User: What surface does this minibinder cover on its target, the Corynebacterium ribosome maturation factor RimP?

Target: MALPSEQTLHDIAAEIGTPWGIFPLRVKTTLAGAKSTVTVVVDSEKEPDIDAVGEFSTALSQEFDAREERGELDFGAGYNLEVTTPGIDEPLVKPYQWARNQGRLAAITLTDGTTETVRIGSMSPDGERLAVVYSQGPKGNKKAAKKIVNLRDIARAVVEIEFNGAPKNEAALSAEPFEE

Starting binder: MDEYLEITVTGELARRDLDYVLFLRTRPGVVFVFVRDGRFHVEHDPDVEVEVVFHDDGSVTVRVRV

Structure prediction before any mutation:
């Protein structure tokens, strides 16, 4: 039994999410035993609100059920719906993802293959450059500094877990408005 | 044959108080897993058979009879 296309389900989720500012990043369908699972990964430009995601999920489930009742979708023997926010390892790609994570550590891999850990600062108005905070200097006497990175030079970036909070000077530097 | 949906969520999310939400709708009902105030919370409809295990590493496993 073929499930509804992932694109069709994605378009429905995008429509339903508009009142909450919630949008799908991706939809995946899998067959698992007697039933199918539809997984919708969602995000929002601001950090997702737990209650909003719950309300969205209920509305989405109701819409899928209504369309199935009308014969517009066919899930065969039935389906489970999973709606989730991205995990910690979701790559930072779009400007909103960088902006929402301002002040957090990220592991970045540059297009030349080198990897470094930086603290995310502000984005340039055109969305092409990012201010980052990094440490420099000799072991035992490292100082926080800022630099500008072109987003096109970043091949991959993910947020890193920081257990003890940002040092005050790094937090202050990362919060500064973008200045070339 | 009984079928189960099993999900394990990493304790790193709870320790960091990162917003995380899993809404799981099954035929018996809804299971809702989220992080609030650095802790995992699991809520579910009364008719859903759910087993929850909180592990020593801070992760949580949710097992739902579907």
């Amino acid at each position: 039994m073929a499930l509804p296309s992932e694109q069709t389900l994605h378009d429905i989720a995008a429509e339903i999410g508009t009142p909450w500012g919630i949008f799908p990043l991706r939809v995946k369908t899998t067959l698992a035993g007697a039933k199918s699972t539809v997984t919708v990964v969602v995000d929002s430009e601001k950090e997702p609100d737990i209650d909003a995601v719950g309300e969205f999920s209920t509305a989405l489930s109701q819409e899928f059920d209504a369309r199935e009742e009308r014969g517009e979708l066919d899930f065969g023997a039935g389906y489970n719906l999973e709606v989730t926010t991205p995990g910690i390892d979701e790559p930072l790609v779009k400007p909103y993802q960088w902006a929402r994570n301002q002040g957090r550590l990220a592991a970045i891999t540059l297009t030349d293959g080198t990897t470094e850990t930086v603290r995310i600062g502000s984005m340039s108005p055109d969305g092409e450059r990012l201010a980052v905070v990094y440490s420099q200097g000799p072991k035992g006497n490292k100082k926080a500094a800022k630099k500008i990175v072109n987003l096109r030079d970043i091949a991959r970036a993910v947020v890193e877990i920081e257990f003890n909070g940002a040092p005050k000077n790094e937090a202050a530097l990362s919060a500064e408005p973008f200045e070339e | 044959m009984d079928e189960y949906l099993e999900i394990t969520v990493t304790g790193e999310l709870a320790r960091r108080d990162l917003d995380y939400v899993l809404f799981l709708r099954t035929r018996p009902g809804v299971v809702f897993v989220f992080v609030r105030d650095g802790r995992f919370h699991v809520e579910h409809d009364p008719d859903v058979e759910v087993e929850v295990v909180f592990h020593d590493d801070g992760s949580v496993t949710v097992r739902v009879r579907v």

Reply: It covers an exposed strand edge, the helix beside it and nearby loops. The binder's second strand pairs with target L81, V83 and T85, while its side chains reach the helix running from target I50 to D65. All structures and outcomes here are computed, with no experimental measurement behind them.

User: What do binder mutations L5E and D19E do together? L5 has no steady contact, and D19 lies against the like-charged target E47.

Reply: The modelled interaction is about unchanged, so the starting design stays. E5 forms a salt bridge with target K35 and a hydrogen bond to N80, while E19 only grazes the target. The new polar contacts may merely repay the cost of shedding water.

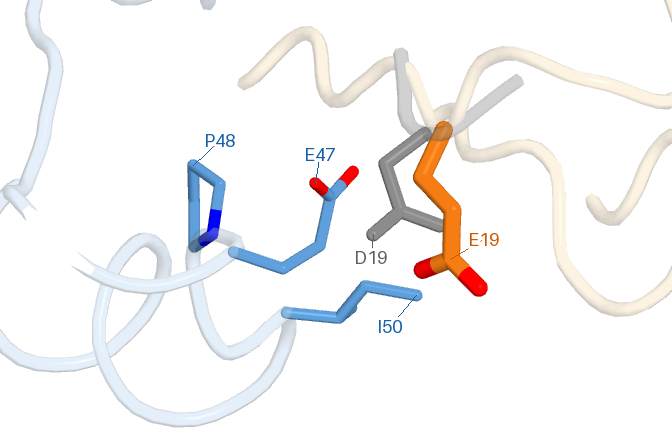
D19E near target E47, P48 and I50, with the old side chain gray, the new one orange and target residues blue. Here and below, any dashes link polar atoms that lie close in one sampled model; the text follows the consensus of the predictions, so the two can differ.

User: And E12F with Y20L? E12 brushes target I161, and Y20 hydrogen-bonds to target T84.

Reply: The pair is computed to be very unfavorable, and no reliable binding arrangement emerges. Losing the T84 bond could matter, but neither mutation can be singled out.

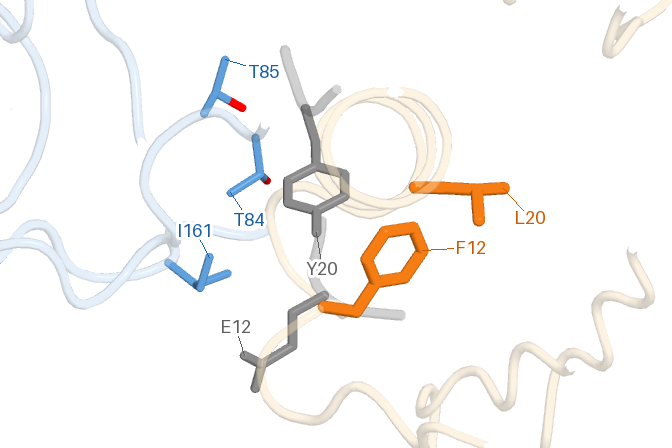
Y20L and E12F, overlaid on the earlier design's pose, near target T84, T85 and I161.

User: What about L24N and V35L? L24 rests on target E82, and V35 just reaches target I50.

Reply: The modelled interaction gets far weaker, again without a trustworthy pose. Asparagine suits strands poorly and might unsettle the pairing, though V35L could also be responsible.

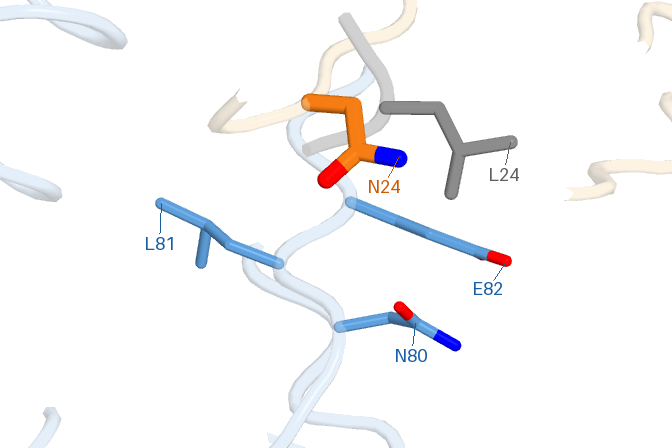
L24N beside target N80, L81 and E82.

User: F23 packs against target S57 and V83. How does F23K fare?

Reply: It is computed to be unfavorable. Lysine keeps the strand pairing and hydrogen-bonds to target T58 and the G54 backbone, but stops packing on V83. Positive charge may sit poorly here, close to binder R25.

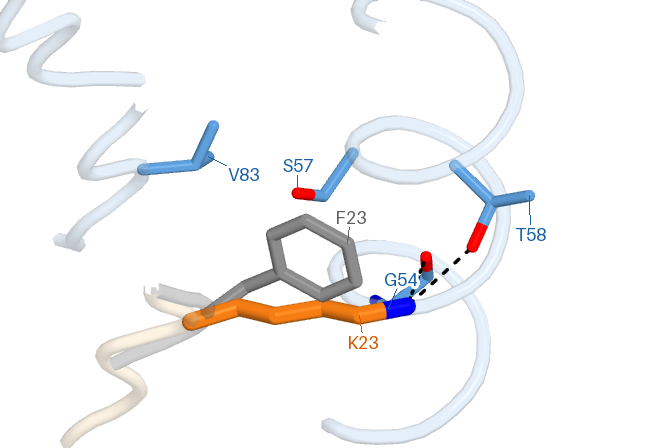
F23K among target G54, S57, T58 and V83.

User: What happens with R16F, where the arginine leans on target I161?

Reply: The modelled interaction gets stronger, making this the best design so far. F16 packs against both I161 and F163 of the target, a greasy patch that probably suits a ring better than a charge. The gain comes despite binder R36 losing its salt bridge to target D51.

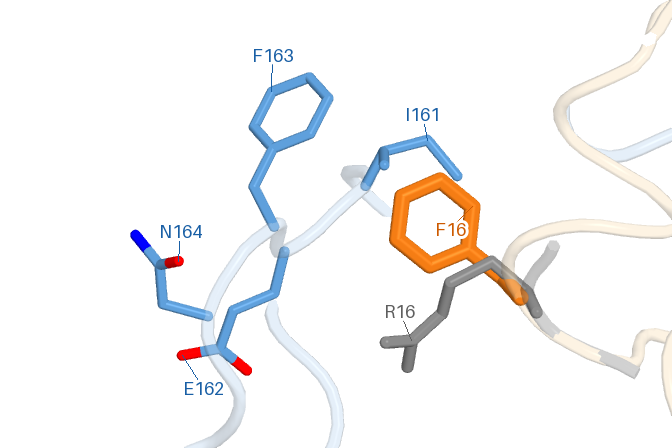
R16F next to target I161, E162, F163 and N164.

User: Suppose F23, on target S57 and V83, takes the mutation F23D.

Reply: The computed effect is roughly neutral, and F23 stays. Aspartate retains the S57 contact and strand pairing. Binder R25 swings from target S61 and D65 toward G54, S57 and T58, perhaps making up for the missing ring.

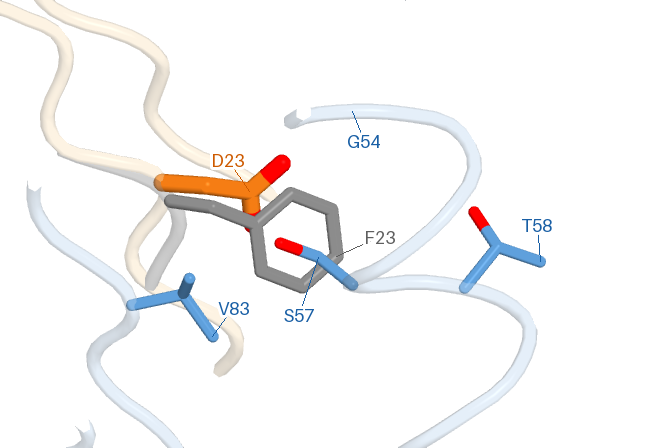
F23D with target G54, S57, T58 and V83.

User: What of L13E with F23W? L13 has no stable contact, and F23 still sits on target S57 and V83.

Reply: Together they are computed to be favorable, and both enter the best design so far. E13 hydrogen-bonds to the backbone of target I88, and W23 spreads across S57, T58, S61, L81 and V83. Binder Y4 and V66 also pick up target K35 and A34, respectively. Fuller packing between helix and strand may help, but the credit cannot be divided.

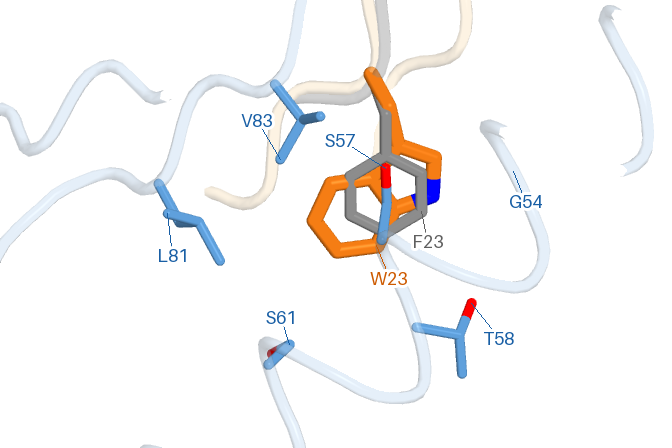
F23W amid target G54, S57, T58, S61, L81 and V83.

User: F34 lies against target I50. What does F34Y do?

Reply: It weakens the modelled interaction. Tyrosine still touches I50, but the contacts of binder Y4 and V66 disappear. The added hydroxyl finds no target partner and may be awkward in this nonpolar spot.

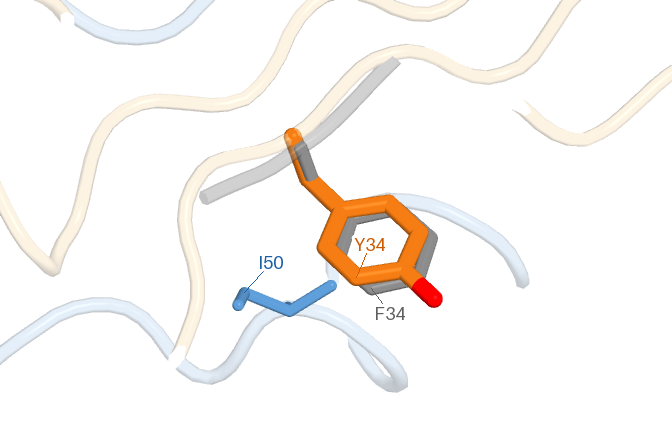
F34Y beside target I50.

User: How about L18R with W23D? L18 packs on target I88, and W23 spans the target's helix and strand.

Reply: The prediction hardly moves, so neither is kept. R18 hydrogen-bonds to the backbone of target P86 and G87, though near the like-charged R100. D23 packs only on S57, and binder R25 again shifts toward G54 and T58. The new bonds may offset the lost packing.

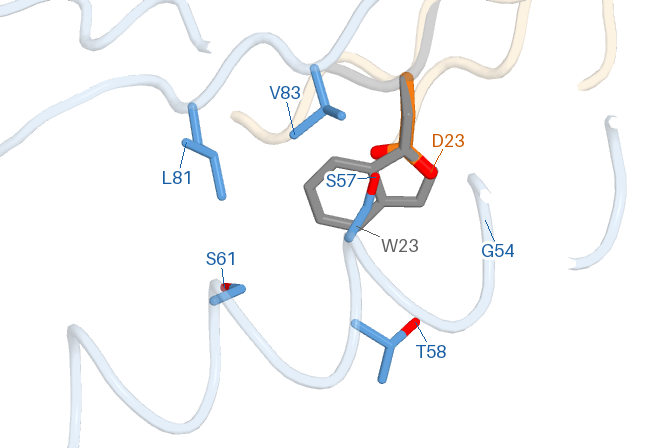
W23D near target G54, S57, T58, S61, L81 and V83.

User: And L22Y, where the leucine covers target E82 and T84?

Reply: This variant is computed to be unfavorable. Tyrosine hydrogen-bonds to E82 but leaves T84, and binder Y4, E13 and V66 lose their contacts. The longer side chain may shift how the binder sits.

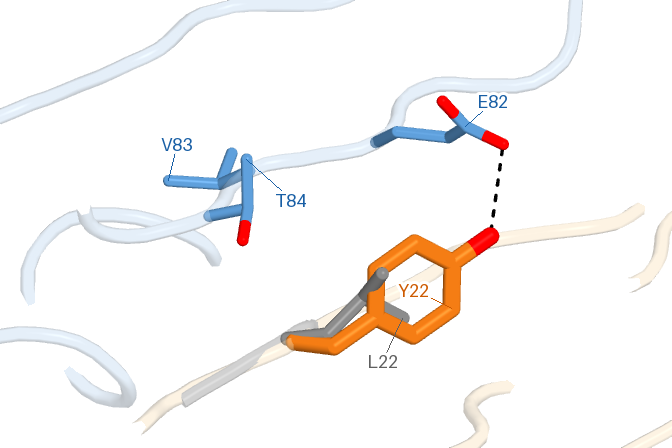
L22Y over target E82, V83 and T84.

User: V21 nestles against target I50 and V53, its backbone bonded to T84 and T85. What follows from V21Y?

Reply: A much weaker modelled interaction. Tyrosine keeps those contacts and also reaches target P48 and D49, yet binder F32 comes away from target G54. The ring is probably too large for this space, so extra contacts need not mean a better fit.

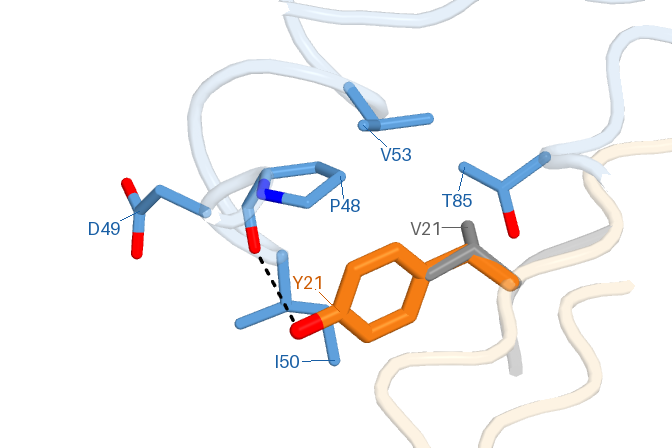
V21Y among target P48, D49, I50, V53 and T85.

User: What about L5A with R36M? In the best design so far, L5 touches target K35 and N80, and R36 again pairs with target D51.

Reply: The combination is computed to be strongly unfavorable, leaving no dependable pose. Both sets of contacts are at stake, although the earlier gain without the D51 bridge suggests its loss is not the whole explanation.

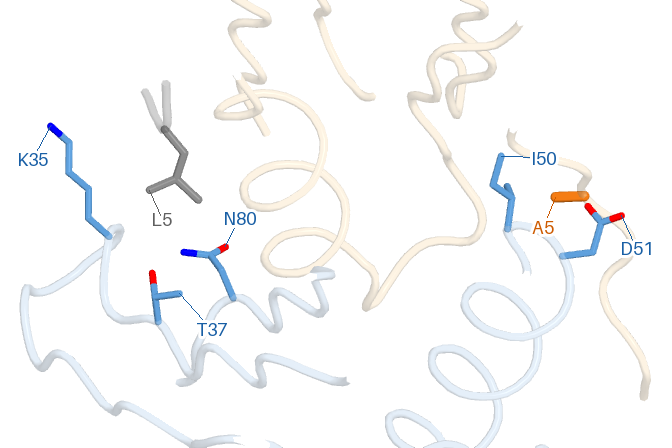
L5A, overlaid on the earlier design's pose, with target K35, T37, I50, D51 and N80.

User: How does W23L compare, given that W23 reaches from target S57, T58 and S61 to L81 and V83?

Reply: The modelled interaction gets weaker. Leucine packs only on S57, and binder R25 trades target S61 for T58. Reduced coverage is a plausible cause, but aspartate's tolerance here shows that size alone does not decide it.

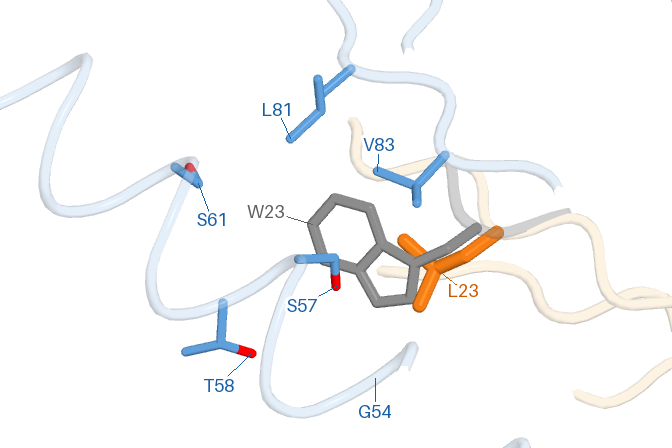
W23L with target G54, S57, T58, S61, L81 and V83.

User: F32 rests on target I50 and G54. What is the effect of F32H?

Reply: It is computed to be highly unfavorable. Histidine leaves G54 and scarcely meets I50. Glycine exposes a flat patch of helix, which a larger, nonpolar ring likely covers better.

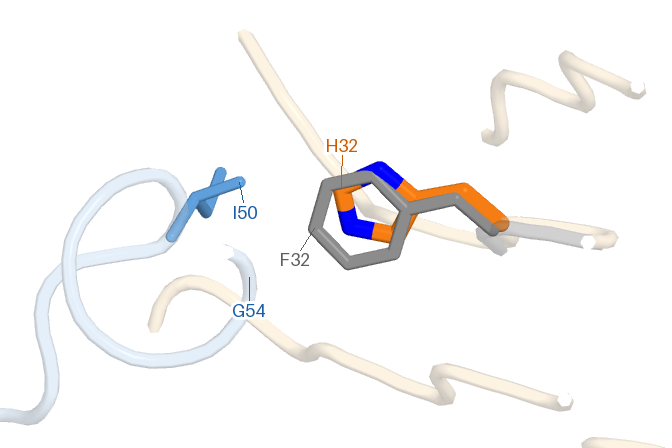
F32H facing target I50 and G54.

User: And L5H with R25W? L5 lies on target K35 and N80, while R25 bonds to target S61, D65 and the L81 backbone.

Reply: The modelled interaction weakens greatly. H5 hydrogen-bonds to target E82, and W25 merely packs on L81, while binder R27 takes over D65. Losing R25's polar network, including its strand pairing, is a likely cause, but L5H may contribute.

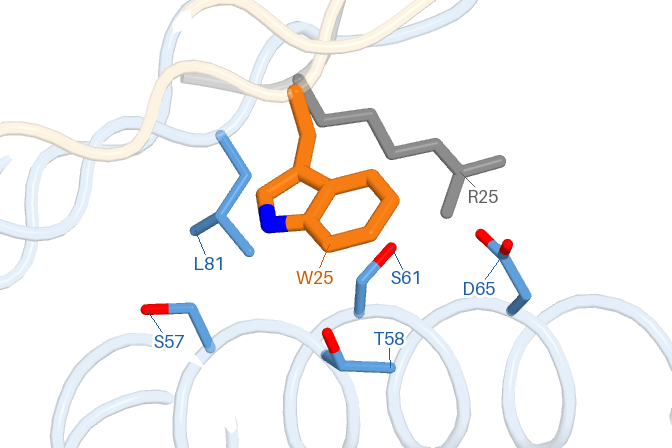
R25W near target S57, T58, S61, D65 and L81.

User: E3 touches target A34. What comes of E3Y?

Reply: The computed effect is unfavorable. Tyrosine finds no lasting contact, and binder Y4, E13 and V66 lose theirs. Glutamate may suit the neighborhood of the target's positive K35 better.

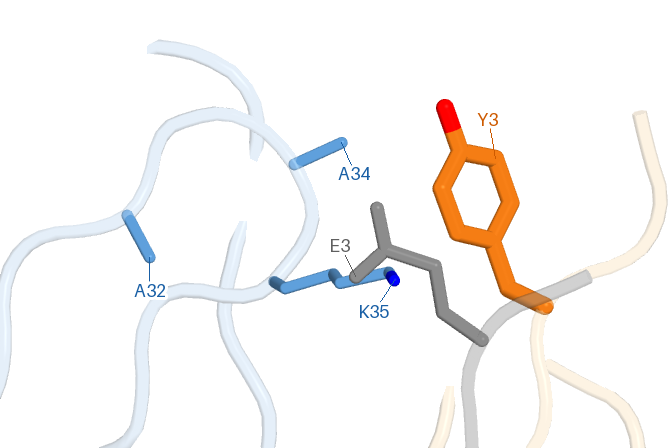
E3Y near target A32, A34 and K35.

User: E13 hydrogen-bonds to the backbone of target I88. How does E13Y fare?

Reply: It strengthens the modelled interaction and becomes the best design so far. Tyrosine keeps that bond and also packs against I88, probably gaining by serving both the polar backbone and the nonpolar side chain.

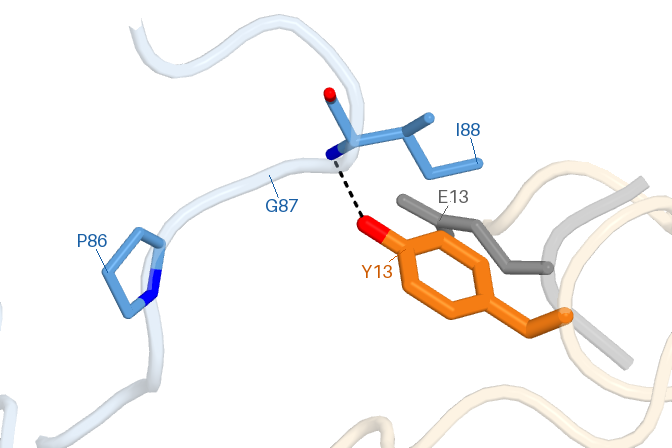
E13Y beside target P86, G87 and I88.

User: What about D19L with F54R? D19 sits against target E47, and binder F54 has no steady target contact.

Reply: This variant is computed to be favorable, and both mutations are kept. L19 packs on target E47, P48 and T85, while R54 stays off the interface and binder L22 loses target T84. Relieving charge repulsion may explain the gain, but D19L is not tested alone.

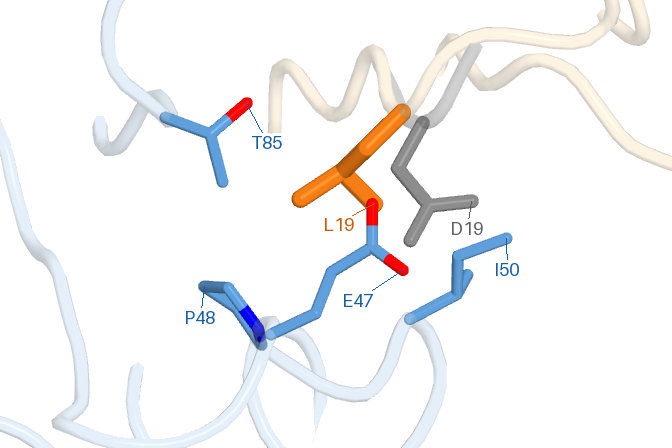
D19L among target E47, P48, I50 and T85.

User: Which design is best overall?

Reply: That variant, which differs from the start by L13Y, R16F, D19L, F23W and F54R. Its modelled interaction is far stronger, and its interface is confidently predicted.

Final binder: MDEYLEITVTGEYARFDLLYVLWLRTRPGVVFVFVRDGRFHVEHDPDVEVEVVRHDDGSVTVRVRV

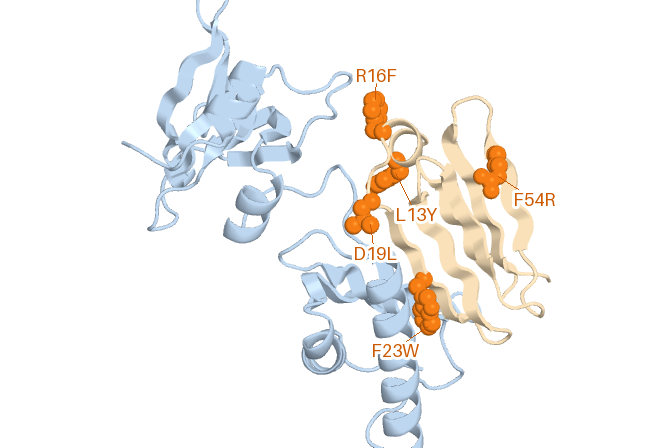
The final complex, with the target pale blue, the binder pale orange and side chains that differ from the start as orange spheres.

User: What does this target want from a binder?

Reply: The predictions favor a strand paired with target L81, V83 and T85 through binder positions 25, 23 and 21. Along it, they prefer compact valine at 21, leucine at 22 and broad tryptophan at 23, though aspartate is tolerated there. Paired mutations tentatively support arginine at 25, facing target S61 and D65, and leucine at 19, beside target E47.

Around that strand, they favor phenylalanines at binder 32 and 34 against target I50, phenylalanine at 16 against target I161 and F163, tyrosine at 13 against target I88, and glutamate over tyrosine at 3. They argue against tyrosine at binder 21, 22 or 34, histidine at 32, and lysine or leucine at 23. Added hydrogen bonds alone do not ensure stronger predicted binding, especially when they come at the cost of existing packing.